The target is a response regulator from Geminicoccus.

Target sequence: MVILVAEDDGLTALAIEMALRTDGHEVLGPTGLVEEALQLAQSRTPDLALVDLELADGGDGIQIARQLHRRYEIPLLFTSASAERARAHVDVAIGLLRKPYDPQLVPRVIAFLSRLAHGELVAAVPRPLELFDPPRGVAALA

Starting nanobody, numbered sequentially along the chain: QVQLVESGGGLVQPGRSLRLSCAASGYVSPFASRAWYRQAPGKQRELVASIENIFRIDYADSVKGRFTISRDNGKNTVYLQMNSLKPEDTAVYYCNVRRTEYWGQGTQVTVSS

Co-folded model of the target and the binder:
């Protein structure tokens, strides 16, 4: 899958990118800049975006998320230390990875979302994922 | 560039079943929102069923319990299983990739005794 990563902490970004690429995904970014994120998405439409709400140097994770949602309406997960801050913007994202989390778990989160996309019965939402509007897809399988 | 082709329509008696398919040529994200709409003569196109935000399935009230939307990303195809068909279900059925302006050309479903 094609995953856009809006993250500007170099070690975190590298760990996420390596985990995703090892699982066979293509990564756009990582980037902490609104204009670069939008340019990457324009050149290759992502399947999912991971957007850090705590970007440094005046980066605006909310602005990235809103522009990606407005222009492409792709599914988006926030990453944030503050669940309250993320839940203030549930209109542009499907869920949250609450910091701190292990970047090695990101491919597992994507695999879970892929199973939901196929309508598979799932037992529980895996850590570190929080969904803002829990799935009816589990109920549809029942 | 994506092309959508609907199939599986036809003429059936009330109470019977049909399964519509929407095959996509070209890349469609496994996470893309997919929908079925229908349009009866002289009526506005209405949403019948959708898969949105990866997993959120919704149905129009008039079809709940009778219709089931599903997808097979391995075949790049979305289905609409239509059970207990009624004359009111007569329409041209269209599939759509939400938010991309990609539409199929439609398949006619006619439910008549």
């Amino acid at each position: 899958m094609v995953i856009l990563v809006a993250e500007d902490d170099g070690l975190t970004a590298l760990a996420i990118e390596m985990a995703l690429r090892t699982d066979g995904h293509e990564v756009l970014g990582p980037t902490g800049l609104v204009e670069e994120a939008l340019q990457l998405a324009q050149s290759r439409t992502p399947d999912l975006a991971l957007v850090d709400l705590e970007l440094a140097d005046g980066g605006d994770g909310i602005q990235i998320a809103r522009q990606l949602h407005r222009r492409y309406e792709i599914p988006l997960l926030f990453t944030s230390a503050s669940a309250e801050r993320a839940r203030a913007h549930v209109d542009v994202a499907i869920g949250l990875l609450r910091k701190p989390y292990d970047p090695q778990l990101v491919p597992r989160v994507i695999a879970f979302l892929s199973r939901l996309a196929h309508g598979e019965l799932v037992a529980a939402v895996p850590r570190p994922l929080e969904l803002f509007d829990p799935p009816r897809g589990v109920a549809a399988l029942a | 560039q994506v092309q959508l082709v609907e199939s599986g329509g036809g003429l059936v008696q009330p109470g019977r079943s049909l399964r519509l398919s929407c095959a996509a040529s070209g890349y469609v994200s496994p996470f893309a929102s997919r929908a079925w709409y229908r349009q009866a003569p002289g009526k506005q196109r209405e949403l019948v069923a959708s898969i949105e935000n990866i997993f959120r399935i919704d149905y129009a009230d008039s079809v709940k319990g009778r219709f089931t939307i599903s997808r097979d990303n391995g075949k790049n195809t979305v289905y609409l299983q239509m059970n207990s068909l009624k004359p009111e279900d007569t329409a041209v059925y269209y599939c759509n990739v939400r938010r991309t302006e990609y539409w199929g050309q439609g398949t006619q479903v006619t439910v008549s005794s």

All structures and outcomes here come from computation rather than experiment.

## Step 1: S29→Y, I57→L

In the S29→Y, I57→L variant, predicted binding is weaker than in the starting design, which serves as the template. S29 in CDR1 hydrogen-bonds to target D47, while I57 in CDR2 has no lasting contact. The variant cannot be placed reliably on the target. Tyrosine may be too large to take over serine's bond, but the two mutations are not tested separately.

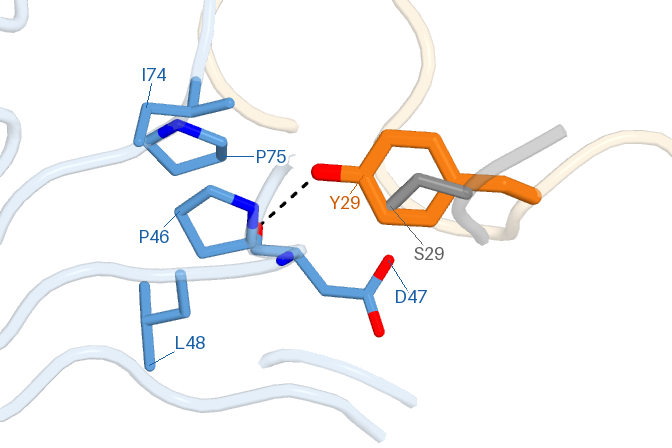
S29→Y near target P46, D47 and L48, with the old side chain gray, the new one orange and target residues blue. The close-ups each come from a single predicted structure, whose polar contacts are dashed; the text goes by what most predictions agree on, which may be fewer bonds.

## Step 2: N53→D

In silico, N53→D should leave affinity about the same. Asparagine and aspartate at this CDR2 position both rest against target I94. Their shapes are similar, which probably lets the contact survive the added charge. The template keeps N53.

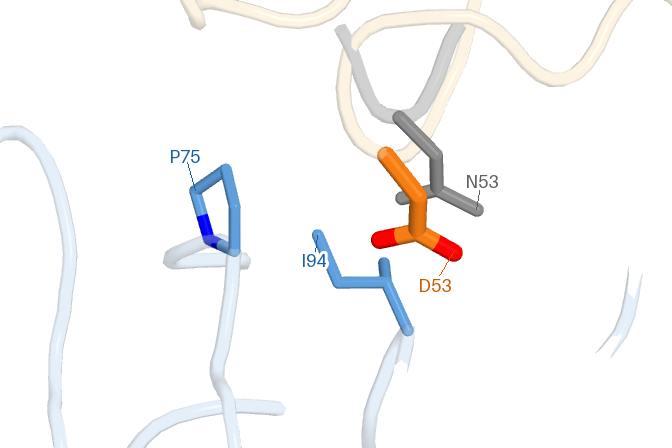
N53→D beside target P75 and I94.

## Step 3: F31→L, R99→L

For F31→L with R99→L, the computed binding verdict is unfavorable. F31 in CDR1 lies against target M1, D47 and L48 and the helical residues L113, S114 and A117. Leucine reaches only M1 and L48, which suggests that it is too small to span this largely nonpolar patch. In CDR3, L99 still touches target E73 but loses arginine's salt bridge, and binder R98 pairs with E73 instead. Either mutation could be responsible, and neither is kept.

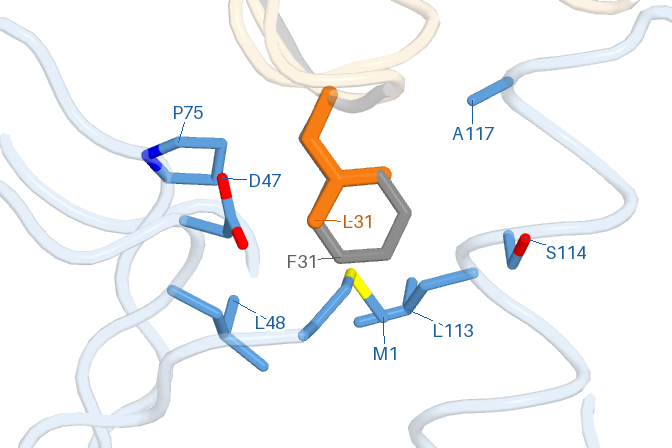
F31→L among target M1, L48, L113, S114 and A117.

## Step 4: F31→R

The F31→R mutant is predicted to bind far less avidly than the template. No dependable binding mode emerges, and F31 stays. This lone mutation shows how sensitive the position is: arginine would presumably have to bury its charge beside target L48, L113 and A117, where a nonpolar ring sits comfortably.

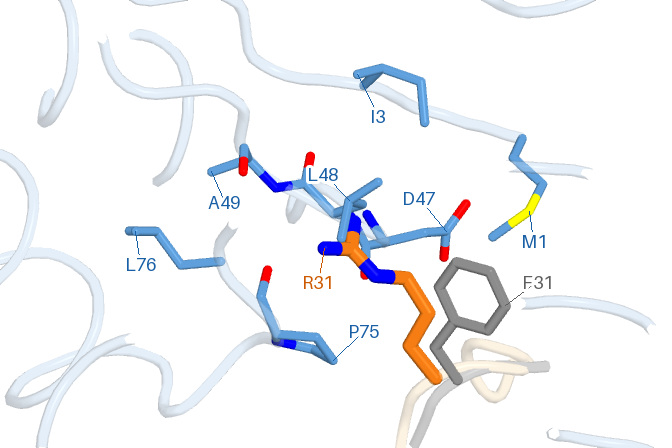
F31→R laid onto the template's pose, near target M1, D47, L48 and P75.

## Step 5: N53→G, F55→G, R56→P

With N53→G, F55→G and R56→P, modelled binding is much weaker than in the template. The original CDR2 sets N53 against target I94 and F55 against target L116, L131 and P135, while R56 forms a salt bridge with target D133. The variant has no well-defined position and is dropped. Glycines remove side chains and loosen a loop, and proline restricts its backbone, so both packing and loop shape may suffer.

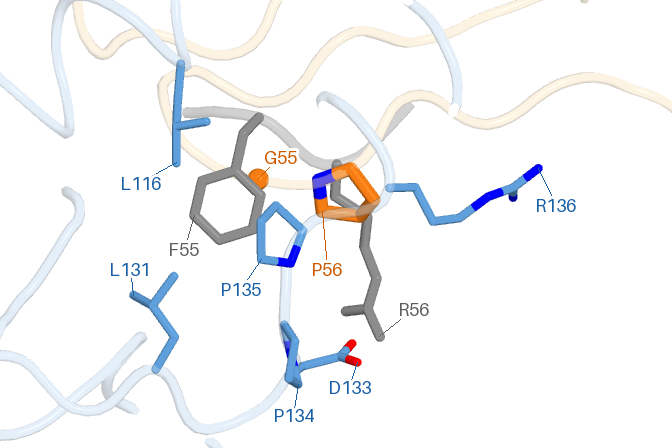
F55→G and R56→P laid onto the template's pose, near target L116, L131, D133 and P135.

## Step 6: S29→P, F55→V, D58→E

In silico, combining S29→P, F55→V and D58→E should lower affinity sharply. The complex is too uncertain to show new contacts. Proline lacks the hydroxyl that S29 can offer target D47, and valine probably falls short of the surface that F55 covers. D58 has no regular partner on the target, though an indirect effect is possible. The template is unchanged.

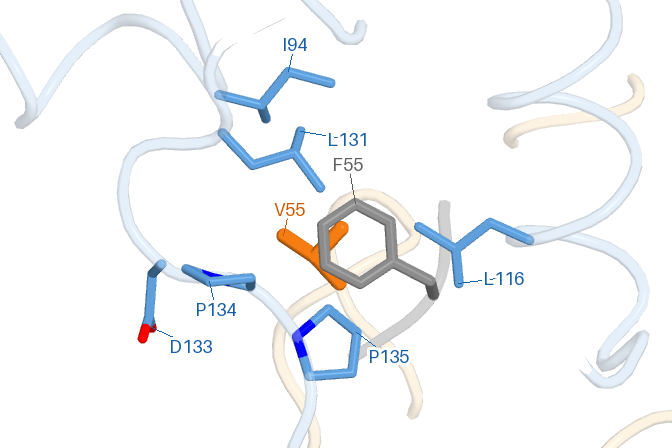
F55→V near target I94, L116, L131 and P135.

## Step 7: F31→E, F55→W, R56→Y

Looking at F31→E, F55→W and R56→Y together, the predicted verdict is strongly unfavorable. The variant finds no convincing fit and is set aside. Glutamate would put a negative charge on the nonpolar patch and near target D47, a plausible penalty given step 4. However, tryptophan also adds bulk at binder position 55, and tyrosine cannot keep the salt bridge to target D133.

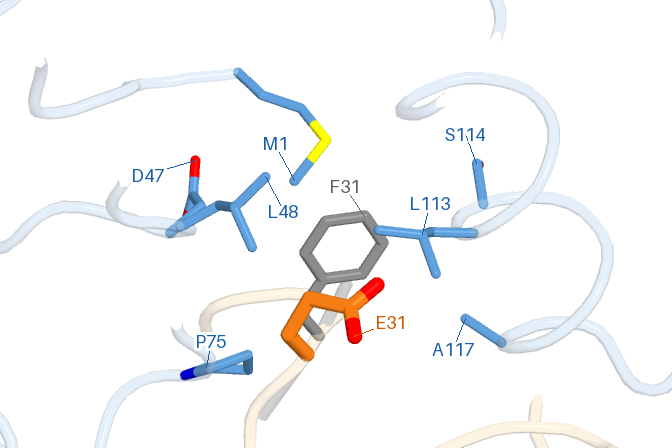
F31→E laid onto the template's pose, among target D47, L48, L113 and A117.

## Step 8: N53→Q, I54→S

The N53→Q, I54→S mutant is expected to bind much less avidly than the template. I54 in CDR2 nestles among target P75, I94, L113 and A117, sharing the last two with binder F31. A small, polar serine would likely leave this hydrophobic surface poorly covered, and the longer glutamine may crowd the loop. Without a trustworthy model of the complex, both ideas remain inferences. Neither mutation is retained.

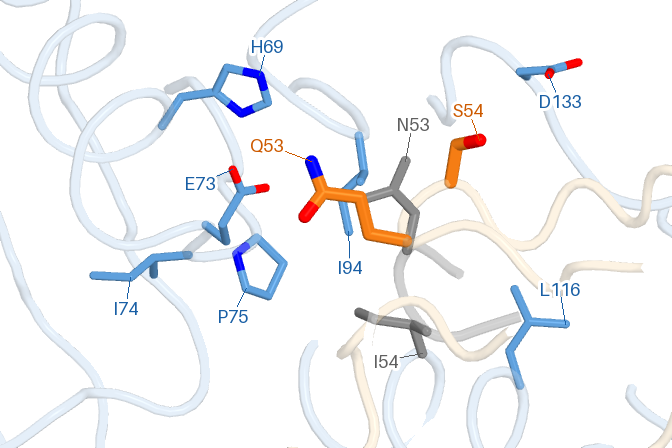
N53→Q and I54→S near target H69, E73, P75 and I94.

## Step 9: P30→F, R56→K, D58→N

In the variant carrying P30→F, R56→K and D58→N, computed binding is far weaker, so the template stands. P30 touches target M1, and its rigidity may help position the neighbouring F31. Lysine keeps the charge of R56 but may pair differently with target D133, while D58 has no stable contact to lose. The variant's placement is unresolved, leaving the cause open.

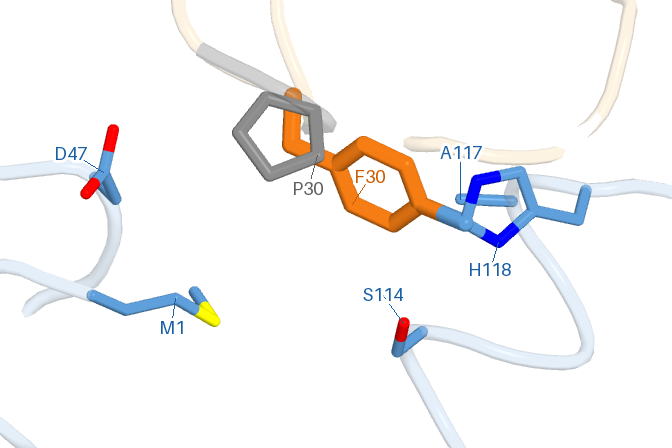
P30→F near target M1, S114, A117 and H118.

## Step 10: R34→T, N53→D

In silico, R34→T with N53→D should raise affinity. Neither arginine nor threonine at CDR1 position 34 makes a sustained contact, and D53 still leans on target I94. The gains appear elsewhere: binder S33 forms a hydrogen bond to target E73, and binder R99 adds a backbone hydrogen bond to the same residue.

Since N53→D alone is neutral in step 2, the benefit points to R34→T, by itself or in concert with D53. The smaller side chain may let nearby loops settle differently. This variant becomes the template.

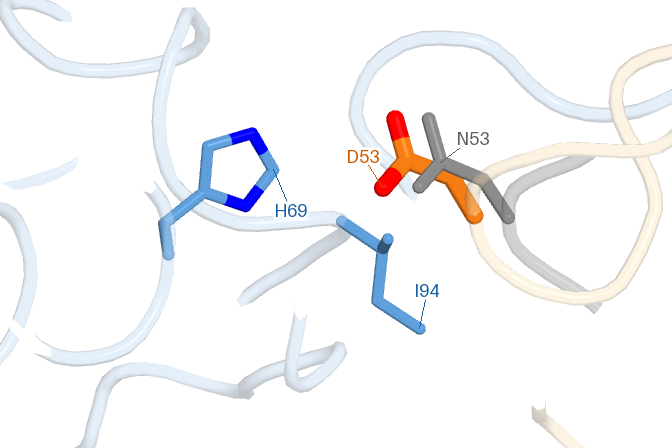
N53→D beside target H69 and I94.

## Step 11: E52→Y

For E52→Y, the modelled binding verdict is favorable. Neither side chain at this CDR2 position consistently touches the target, so direct contacts do not explain the result. Elsewhere, binder P30, D53 and F55 gain packing against target H118, H69 and I94, respectively. Binder Y27 loses its hydrogen bond to target D47, S29 loses its packing there, and R99 gives up its backbone bond to target E73. Removing a negative charge near E73 may help. Y52 joins the template.

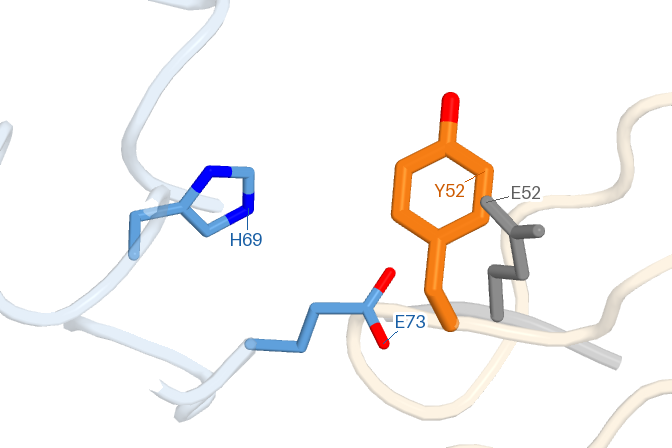
E52→Y near target H69 and E73.

## Step 12: I57→T

The I57→T mutant is predicted to bind about as well as the template. Neither residue engages the target steadily, which probably explains why a smaller, more polar side chain makes little difference. I57 remains.

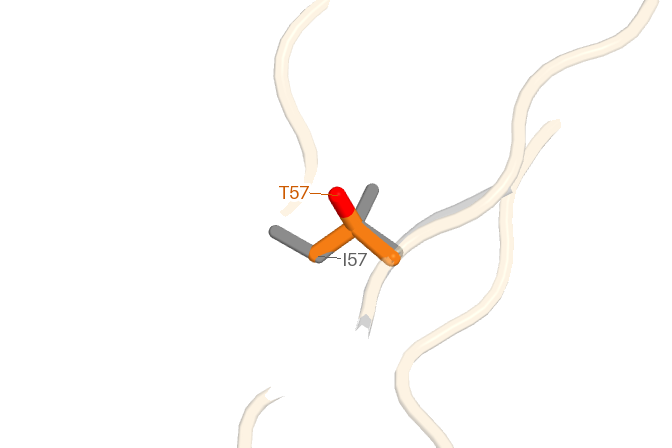
I57→T, with no target residue close enough to be drawn.

## Step 13: D53→S, I54→L, R99→K

In the D53→S, I54→L, R99→K variant, predicted binding is stronger than in the template. D53 hydrogen-bonds to target H69 and touches H69 and I94, whereas S53 makes a backbone-to-backbone hydrogen bond with target E73. L54 retains target P75, L113 and A117 and adds I94. K99 keeps arginine's packing against E73 while adding a salt bridge to it and a hydrogen bond to the backbone of target R70.

Binder F31 also reaches target P75, and Y52 now meets target H69 and E73, although binder S33 loses its bond to E73 and F55 leaves target L131. The small serine may let CDR2 sit closer, but no single mutation can take the credit. All three enter the template.

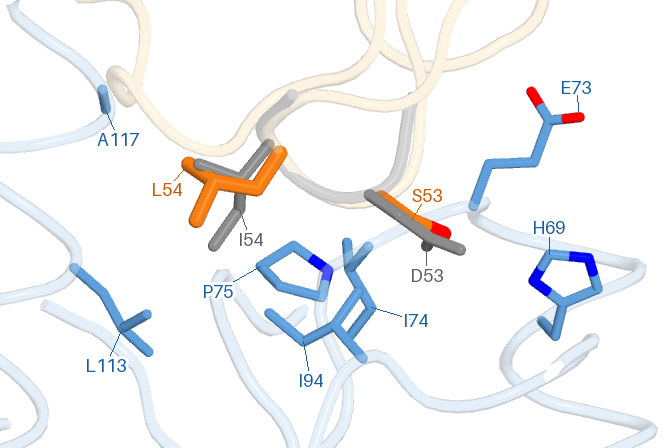
I54→L and D53→S among target H69, E73, P75, I94, L113 and A117.

## Step 14: S53→W

In silico, S53→W should greatly lower affinity. Tryptophan touches target H69, P75, D91, V92, A93 and I94 and hydrogen-bonds to the backbone of I74, while binder R56 gains a bond to the backbone of target F132. Yet serine's backbone bond with target E73 disappears, and binder P30, Y52 and L54 lose their packing on target M1, H69 and P75, respectively. The large ring seems to make its own contacts at the expense of the surrounding fit. S53 is kept.

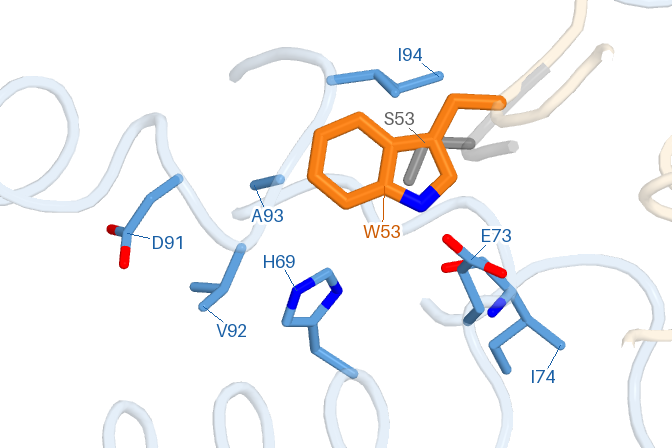
S53→W among target H69, E73, I74, D91 and I94.

## Step 15: F55→M, R98→N

Looking at F55→M with R98→N, the predicted verdict is very unfavorable. In the template, F55 covers target I94, L116 and P135. R98 in CDR3 forms a salt bridge with target D47 and lies along target T45, bonding to its backbone. Methionine lacks the flat ring, and asparagine lacks both charge and reach, so either could explain why no credible complex emerges. Neither is carried forward.

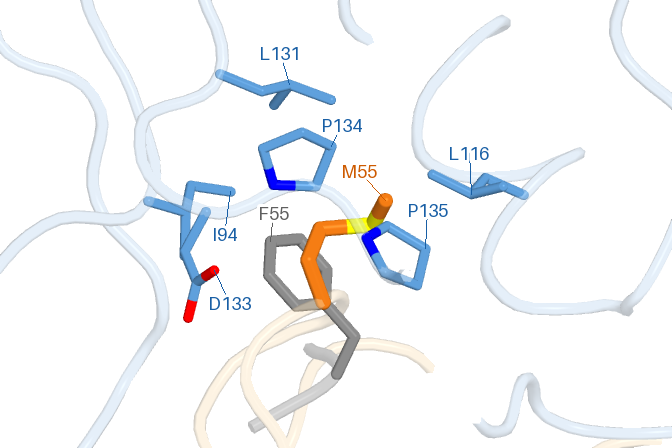
F55→M near target I94, L116, L131 and P135.

## The final design

The best design comes from step 13 and carries R34→T, E52→Y, N53→S, I54→L and R99→K relative to the start. It is predicted to bind far better than the starting nanobody, with a confidently modelled interface.

Final sequence: QVQLVESGGGLVQPGRSLRLSCAASGYVSPFASTAWYRQAPGKQRELVASIYSLFRIDYADSVKGRFTISRDNGKNTVYLQMNSLKPEDTAVYYCNVRKTEYWGQGTQVTVSS

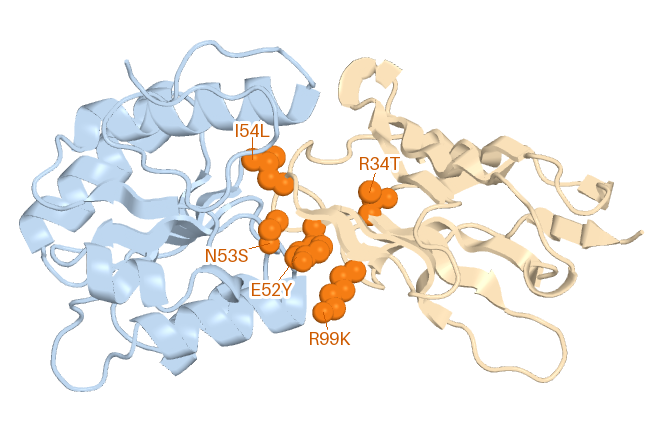
The final complex, with the target pale blue, the binder pale orange and side chains that differ from the start as orange spheres.

## What this target wants

The predictions favor a hydrophobic core of binder F31, L54 and F55, covering target L48, P75, I94 and the helical residues L113, L116 and A117. Phenylalanine is preferred at 31 and 55, and a branched aliphatic residue at 54. The evidence is clearest at 31, since 54 and 55 only ever change alongside other positions.

Beside this core, the models favor tyrosine at 52, a small residue at 53 whose backbone can pair with target E73, and threonine over arginine at 34. Polar contacts line the rim: binder S29 and R98 engage target D47, and K99 pairs with target E73. Binder R56, initially paired with target D133, ends up bonding to the backbone of target V90 and A93.

The predictions argue against charge at 31 and a bulky ring at 53, even one that adds contacts. More tentatively, they disfavor shrinking the core side chains or replacing binder S29, P30, R56 or R98.